# Designing a small binder for an MmcQ/YjbR family protein

A tyrosine in one of the target's loops is the landmark of this site, sharing the surface with a tryptophan from another loop and a nonpolar patch on the strands. The target is an MmcQ/YjbR family DNA-binding protein from a Chloroflexota bacterium, and the binder is a helical miniprotein of 63 residues. None of these binders has been made or assayed, so every structure and outcome here is computed.

Target sequence: MNRNDVADLCESLPGSWPDSPWGEDDLVYKLGNRNADGKGGKIFCFVGGGSTGSRPHAISLKADPAIVPALHQQYEAVTFPSYLNKSHWVAITLESDLPDDELEELIVDSYERILSSFSKKQQRLIRGAE

Starting binder: MNYKDFSPEEKKILKKVYRLAKAKGNSLDEAEIMKEARRLGFKEDMDEDELLIVFGTLAKLLN

Here is the predicted structure of the unmutated complex.
């Protein structure tokens, strides 16, 4: 999966919306309502810049702290994020040794972990299509 | 708030806590970072996501 594949998967998740806190192509994907100034929500994926991003490209995901050490041990693709809490977030180098199906599972797990931090009413609204 | 909207004094405190978090190997959680910011005189509350965005800005400015 490349950066565009990750962004496409994130965008397909119910209630997911893009934001660019540091510029137009420096993407994050968020859940929850925007506040009045167009901010708010909670980030579940740092996708990063497409044309302005560093190489090799890496994304960042929230993960279960119980599995984070095992992910680091198993995959070279799994690295420490530059400024995010290293117990709760992982950086993932794209197009490395992490299988695509496991990368997809980690993206969905990050989405579900952030979703679970909302009230049950808000979770229903975020899933929204019902 | 965006980082650019803080006062020079607030920006100084945010740079200090960013450097502290980096020096601790990014092991501090949001609550620990904000506790240190308040100890240094920072007045605003930020949730985790606001702090992450501020730190993303600082990572770009200080690299």
């Amino acid at each position: 999966m490349n950066r565009n594949d990750v962004a496409d998967l994130c965008e397909s998740l119910p209630g997911s919306w893009p934001d660019s806190p540091w510029g137009e192509d420096d993407l994050v994907y968020k859940l929850g309502n925007r506040n009045a100034d167009g901010k708010g929500g909670k980030i579940f994926c740092f996708v990063g810049g497409g044309s302005t991003g560093s190489r090799p490209h890496a994304i960042s995901l929230k993960a279960d702290p119980a599995i984070v050490p095992a992910l680091h041990q198993q995959y070279e693709a799994v690295t420490f994020p530059s400024y995010l809490n290293k117990s709760h977030w992982v950086a993932i180098t794209l197009e490395s040794d992490l299988p695509d199906d496991e990368l997809e599972e980690l993206i969905v797990d990050s989405y579900e972990r952030i979703l679970s931090s909302f009230s049950k009413k808000q979770q229903r609204l975020i899933r929204g299509a019902e | 708030m965006n980082y650019k909207d803080f006062s020079p004094e607030e920006k100084k405190i945010l740079k200090k806590v960013y450097r502290l978090a980096k020096a601790k190997g990014n092991s501090l959680d949001e609550a620990e970072i904000m506790k240190e910011a308040r100890r240094l005189g920072f007045k605003e509350d930020m949730d985790e996501d606001e702090l992450l965005i501020v730190f993303g800005t600082l990572a770009k400015l200080l690299n």

The landmark is the target's Tyr83, and the tryptophan is its Trp22. At the start, the binder's third helix lies against both, while the loop after its first helix hydrogen-bonds along the target's Ser82 to Lys86. Each round mutates the template, meaning the best design so far.

## Round 1: p.Asn26Ser + p.Glu48Arg + p.Leu52Val

What is the net effect on predicted binding when the template takes these mutations? A large loss.

The variant cannot be placed reliably, so we reason from the template. Binder Asn26 hydrogen-bonds to the backbone of target Ser82 and rests on Tyr83, and serine has less reach. In the third helix, Glu48 pairs with target Lys62, which arginine would repel, and Leu52 covers target Phe46 and Leu84, where valine may fall short. Any of these could explain the loss.

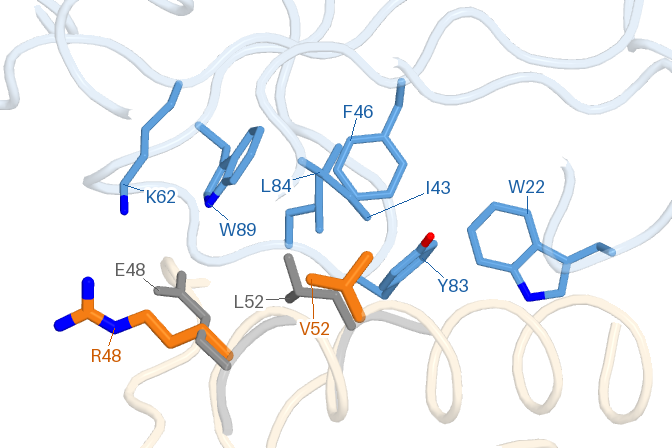
p.Leu52Val and p.Glu48Arg are laid onto the earlier pose near target Phe46, Lys62 and Leu84, with old side chains gray, new ones orange and target residues blue. Throughout, dashed lines are the polar contacts of just the one model drawn; the text goes by what most predictions agree on, which may be fewer bonds.

## Round 2: p.Asp29Thr + p.Phe55Met

Does the model give a gain, a loss or no change? A gain, and this becomes the template.

The binder's loop residue 29 grazes target Asn85 and, as threonine, His88 too. In the third helix, Met55 leans on target Tyr83 as phenylalanine did, and its flexibility may let it fit the ring better. Binder Ser27 gains a backbone hydrogen bond to target Asn85. The salt bridge from binder Glu48 to target Lys62 disappears, so it seems dispensable.

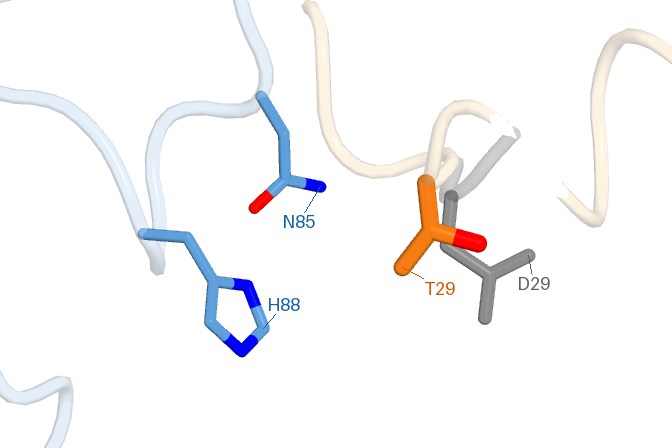
p.Asp29Thr is shown beside target Asn85 and His88.

## Round 3: p.Asn2Glu + p.Leu28Phe

Is this pair an upgrade for predicted binding? No, it is a steep downgrade.

No dependable binding mode emerges. Binder Asn2 only skims target Lys39, and glutamate brings no evident benefit despite its complementary charge. Binder Leu28 bonds to target Asn85 through its backbone, which a rigid aromatic ring might push out of line.

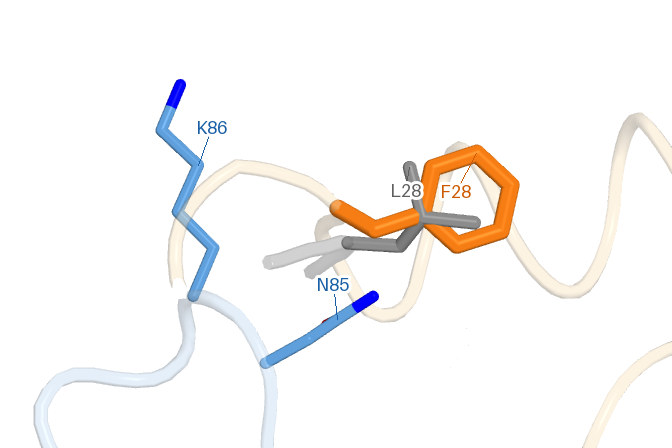
p.Leu28Phe is shown near target Asn85 and Lys86.

## Round 4: p.Asn26Arg + p.Met55Glu

Would you expect these to push the binder's affinity up or down? The prediction is far down.

The complex becomes uncertain. In the template, binder Asn26 bonds to the backbones of target Pro81, Ser82 and Lys86 while touching Tyr83, a close fit that a long arginine is unlikely to copy. Glutamate at binder position 55 would also press a charge against the ring that methionine covers.

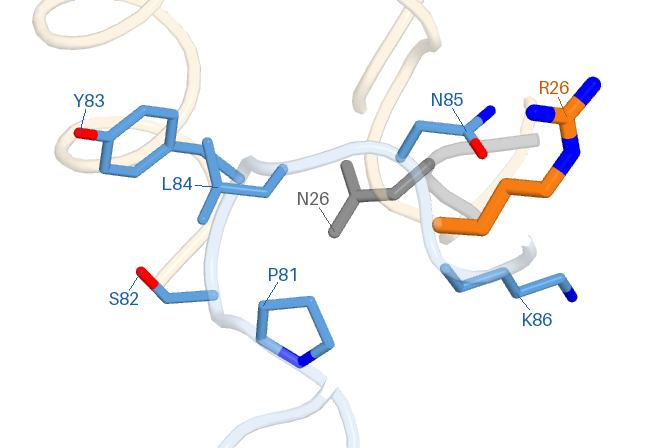
p.Asn26Arg is laid onto the earlier pose beside the target loop from Pro81 to Lys86.

## Round 5: p.Met55Ile + p.Lys60Leu

Is the target predicted to be held less tightly? Yes, much less.

Binder Ile55 still meets target Tyr83, though its branched shape may fit less well. Binder Lys60 lies along target Trp22 and forms a salt bridge with target Asp26. Leucine keeps the tryptophan contact and reaches target Gly50, but cannot pair with a charge, a plausible part of the cost.

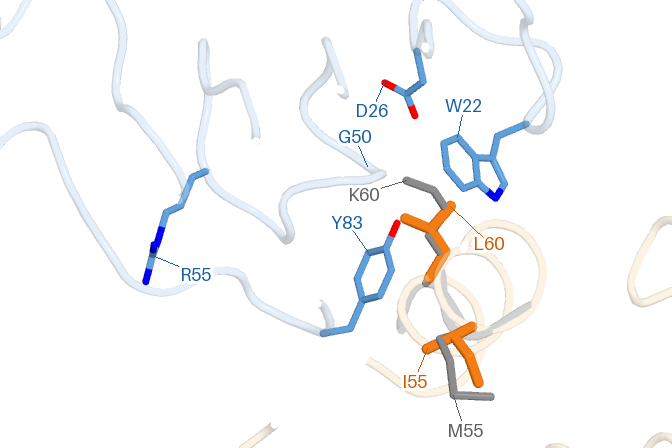
p.Lys60Leu and p.Met55Ile are shown with target Trp22, Asp26, Gly50 and Tyr83.

## Round 6: p.Lys22Arg + p.Ser27Asn + p.Leu28Met

What do these do to modelled binding overall? They bring a net loss.

Lys22, in the binder's first helix, hydrogen-bonds to the backbone of target Ser82, whereas arginine only brushes that residue. Binder positions 27 and 28 keep their backbone bonds to target Asn85, but binder Asn26 loses its bond to target Pro81. The loss may come from this looser hold on the target's loop.

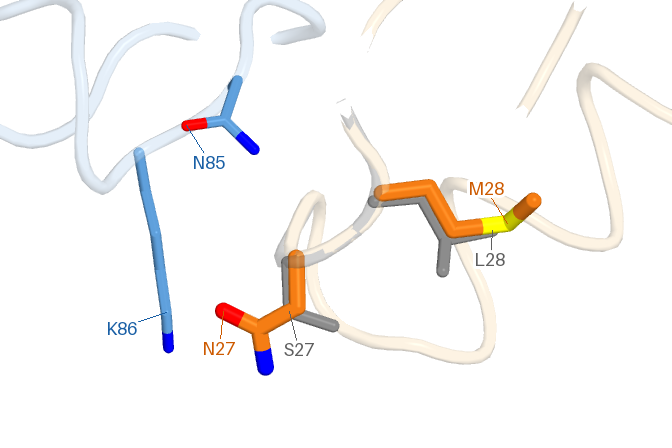
p.Ser27Asn and p.Leu28Met are shown near target Asn85 and Lys86.

## Round 7: p.Leu28Ile + p.Leu52Val

Gain, loss or no change in computed binding? A heavy loss.

The model finds no convincing placement. Both new side chains branch close to the backbone, which could strain the binder's loop at target Asn85 or leave target Phe46 and Leu84 poorly covered. Val52 has now appeared in two large losses, making it a suspect, though never on its own.

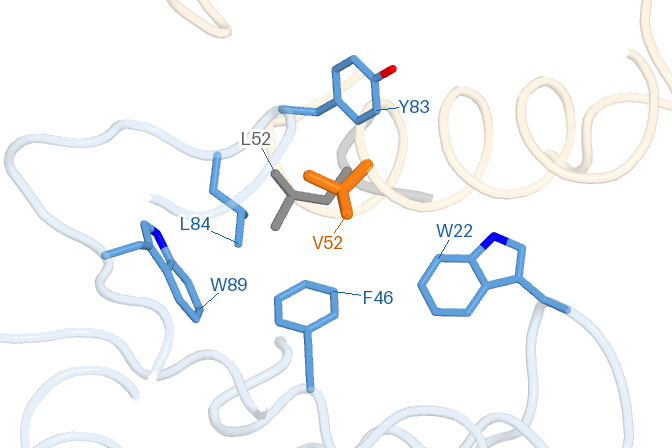
p.Leu52Val is shown among target Phe46, Tyr83 and Leu84.

## Round 8: p.Met1Ile + p.Met55Phe

Does the prediction make this an upgrade on the template? No, a downgrade.

The binder's first residue has no lasting target contact in either form, and the restored Phe55 sits on target Tyr83 as methionine does. The contacts do not explain the difference. Taken with round 2, the result suggests a preference for methionine at 55, although both comparisons include another mutation.

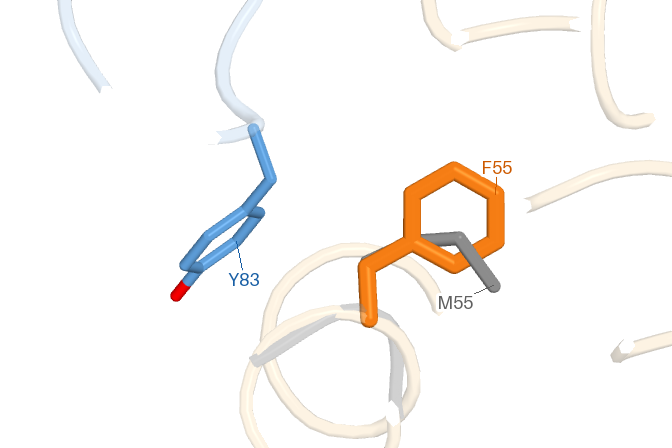
p.Met55Phe is shown against target Tyr83.

## Round 9: p.Thr29Ile + p.Asp49Asn + p.Leu52Tyr

Which way would you say the computed affinity moves, up or down? Sharply down.

No trustworthy complex results. Asp49, in the binder's third helix, lies against target Lys42 and bonds to the backbone of Ile43, so asparagine gives up a negative charge near a positive one. Tyrosine at binder position 52 may crowd target Phe46 and Leu84. Binder Thr29 makes only glancing contacts, but cannot be cleared of blame.

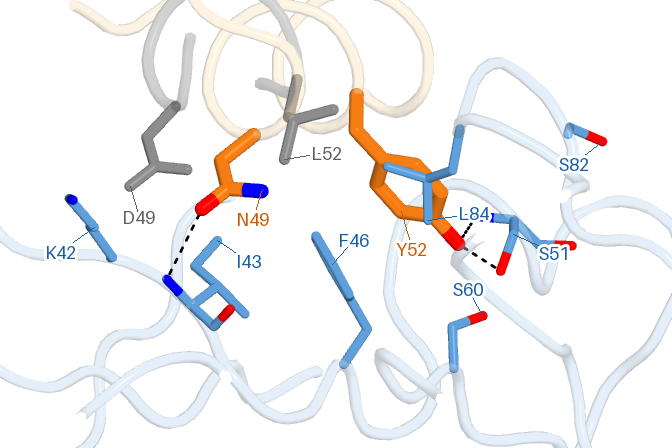
p.Leu52Tyr and p.Asp49Asn are shown near target Lys42, Ile43, Phe46 and Leu84.

## Round 10: p.Ala21Gln + p.Leu28Met

Will the modelled grip on the target be less tight? No, tighter, and both mutations enter the template.

Ala21, in the binder's first helix, has no steady partner. Glutamine has the length and the amide to hydrogen-bond to the backbone of target Tyr83, while binder Met28 keeps the backbone bond to target Asn85. Since Met28 also featured in the loss of round 6, the new bond is the likelier explanation, though it is not isolated.

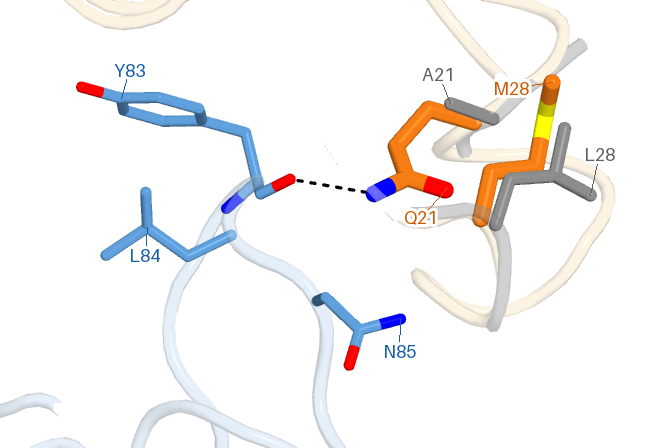
p.Ala21Gln and p.Leu28Met are shown with target Tyr83, Leu84 and Asn85.

## Round 11: p.Lys11Gln + p.Glu32Asp

What is the net predicted effect of this pair on binding? A large loss.

The binder no longer docks convincingly, yet neither Lys11 in its first helix nor Glu32 in its second has a steady target contact. The interface offers no explanation. Aspartate generally suits helices less than glutamate does, so an effect on the binder's own fold is possible.

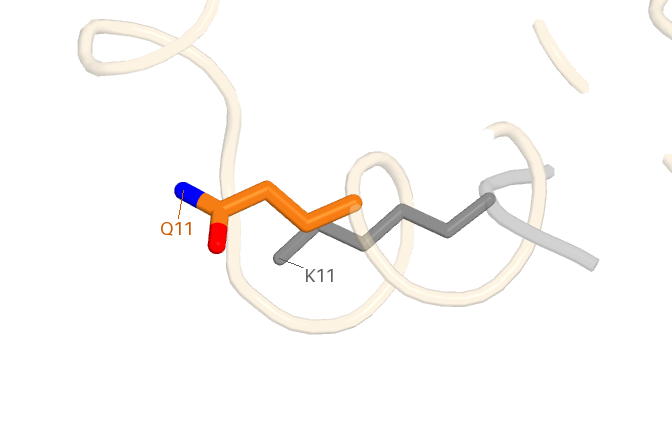
p.Lys11Gln is shown with no target residue close enough to be drawn.

## Round 12: p.Asn2Lys + p.Lys12Glu + p.Glu44Ser

Is the forecast for binding a gain, a loss or no change? A gain, and all three are carried forward.

Binder position 2 trades a faint contact with target Lys39 for one with target Pro21. Binder positions 12 and 44, in the first helix and a loop, stay clear of the target. The contacts do not account for the gain, which might reflect how charge is spread over the binder.

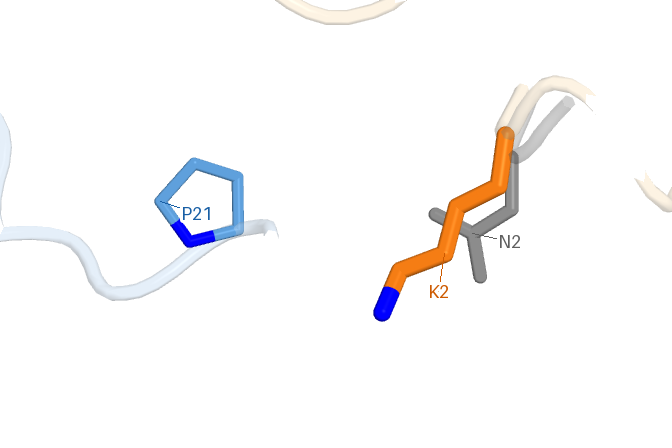
p.Asn2Lys is shown near target Pro21.

## Round 13: p.Gln21Leu + p.Met28Asn + p.Met55Val

Is this an upgrade in modelled binding? No, a severe downgrade.

The variant's position on the target is unresolved. Leucine cannot make the side-chain hydrogen bond that binder Gln21 offers target Tyr83, and valine at 55 has less reach toward that ring. Asparagine at 28 may also alter the binder loop facing target Asn85. The blame cannot be divided.

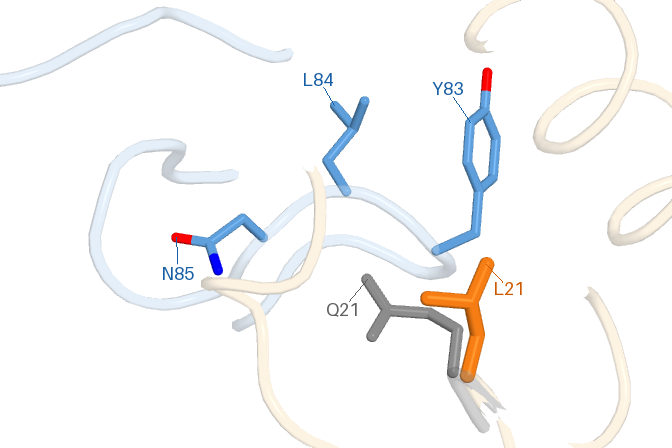
p.Gln21Leu is laid onto the earlier pose near target Tyr83, Leu84 and Asn85.

## Round 14: p.Gly56Arg + p.Lys60Arg

What is your view, does predicted affinity rise or fall? It falls a long way.

Gly56, in the binder's third helix, lightly touches target Trp22 and Tyr83. Arginine lies against both and takes over the salt bridge to target Asp26, while binder Arg60 retains only slight contact there. Binder Leu52 loses a backbone bond to target Tyr83, and binder Ile53 loses contact with target Ile43. The added bulk may unseat the helix, outweighing the new contacts.

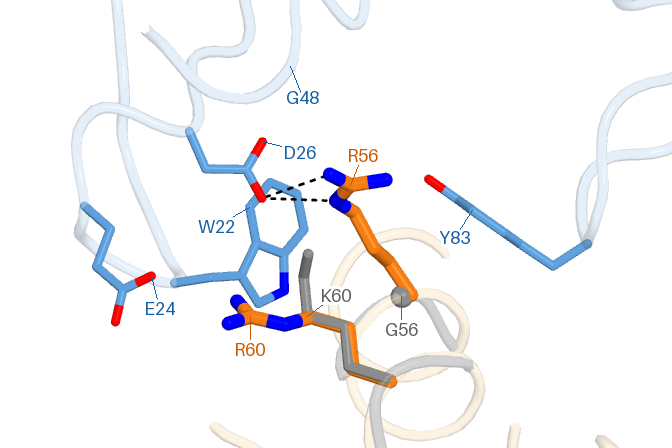
p.Gly56Arg and p.Lys60Arg are shown with target Trp22, Asp26 and Tyr83.

## Round 15: p.Lys2Tyr + p.Ile53Val

Should we expect the target to be bound less tightly? Yes, the model says so.

Binder Tyr2 makes fuller contact than lysine, settling against target Pro21 and Lys39. In the third helix, Val53 keeps isoleucine's contacts with target Pro21 and Trp22 but no longer reaches Ile43. That missing carbon may matter more than the added ring.

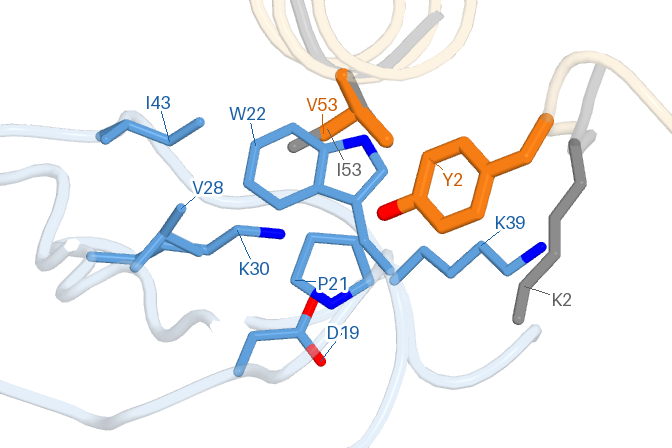
p.Ile53Val and p.Lys2Tyr are shown with target Pro21, Trp22, Lys39 and Ile43.

## Round 16: p.Met1Gln + p.Thr57Val

On balance, what happens to computed binding? It suffers a large loss.

Binder position 1 gives up only a passing touch on target Lys39. Valine matches the shape of Thr57 in the third helix but lacks its hydroxyl, so a hydrogen bond to target Trp22 becomes a nonpolar contact. Binder Ala59 and Lys60 also lose their hold on target Tyr83 and Trp22, respectively. New contacts from binder Tyr3, Tyr18 and Asn26 do not compensate, suggesting that the hydroxyl helps position the helix.

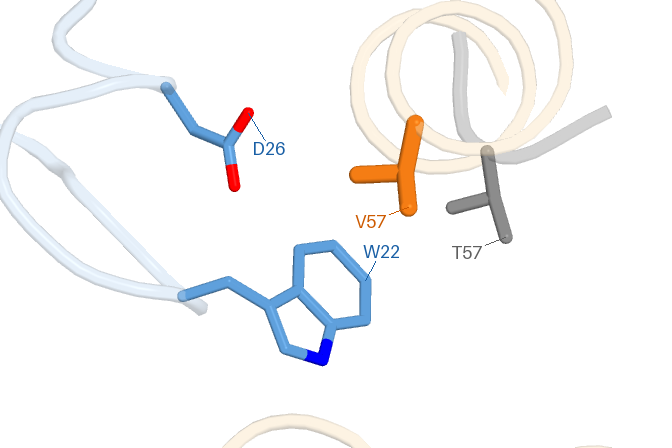
p.Thr57Val is shown beside target Trp22 and Asp26.

## Round 17: p.Thr29Tyr + p.Glu50Leu

Does the prediction show a gain, a loss or no change? A substantial loss.

Binder Tyr29 lies firmly against target Asn85 and His88, which threonine merely grazes, while position 50 in the third helix loses its charge and its slight contact with target Lys39. Binder Gln21 and Leu52 both lose their hydrogen bonds to target Tyr83. The extra packing perhaps comes at the price of shifting the binder.

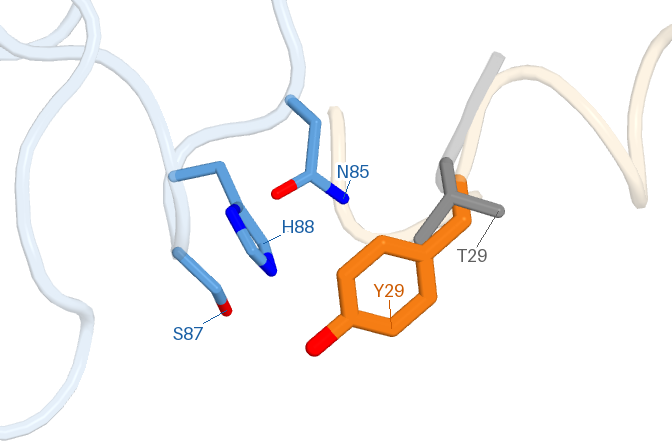
p.Thr29Tyr is shown with target Asn85, Ser87 and His88.

## Round 18: p.Met28Gly + p.Ala59Gly

Are these glycines an upgrade for expected binding? No, a major downgrade.

Binder Gly28 keeps the backbone bond to target Asn85, but Gly59 lacks the methyl that rests on target Tyr83. Binder Gln21 and Leu52 lose their bonds to that tyrosine, and binder Asn26 loses its bond to target Pro81. Fresh contacts with target Trp89 and Ile43 do not make up for this. Glycine's flexibility may loosen both loop and helix.

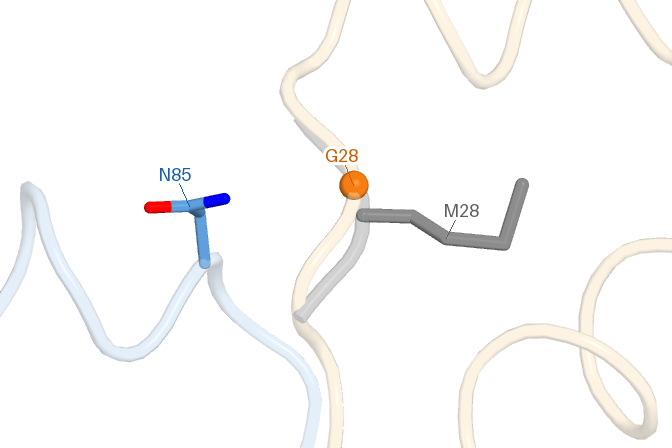
p.Met28Gly is shown beside target Asn85.

## What the target asks of a binder

The best design is the template from round 12, with a confidently modelled interface and far better predicted binding than the start. It carries p.Asn2Lys + p.Lys12Glu + p.Ala21Gln + p.Leu28Met + p.Asp29Thr + p.Glu44Ser + p.Phe55Met.

Final binder: MKYKDFSPEEKEILKKVYRLQKAKGNSMTEAEIMKEARRLGFKSDMDEDELLIVMGTLAKLLN

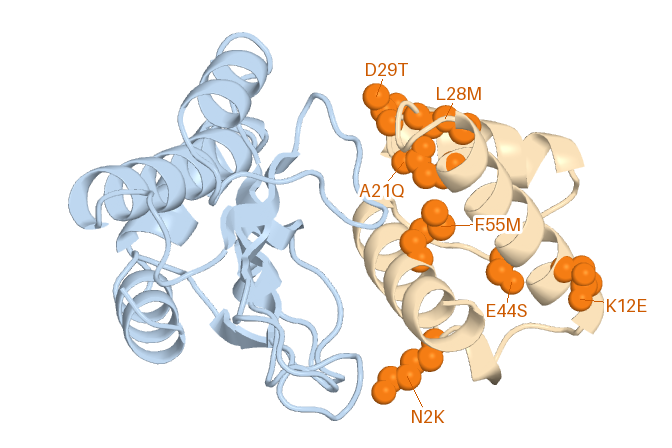
The final complex shows the target in pale blue and the binder in pale orange, with side chains that differ from the start as orange spheres.

Because the mutations come in groups, preferences at single positions are inferences. Along the target's Pro81 to Lys86 loop, the predictions favor hydrogen bonds to the backbone from binder Gln21, Lys22 and Asn26. Backbone bonds from binder residues 25 to 28 complete this grip, with methionine or leucine at 28.

On the binder's third helix, they favor Met55 and Ala59 against target Tyr83, Leu52 over target Phe46 and Leu84, and Ile53 spanning target Pro21, Trp22 and Ile43. The polar positions want an aspartate at 49 beside target Lys42, a threonine hydroxyl at 57 for target Trp22, and a lysine at 60 that lies along that ring and pairs with target Asp26.

The predictions argue against shortening the binder's nonpolar anchors, removing those polar groups, or adding bulk at its positions 29, 52 and 56. They favor keeping the hydrogen bonds around target Tyr83 over gaining extra contacts at their expense.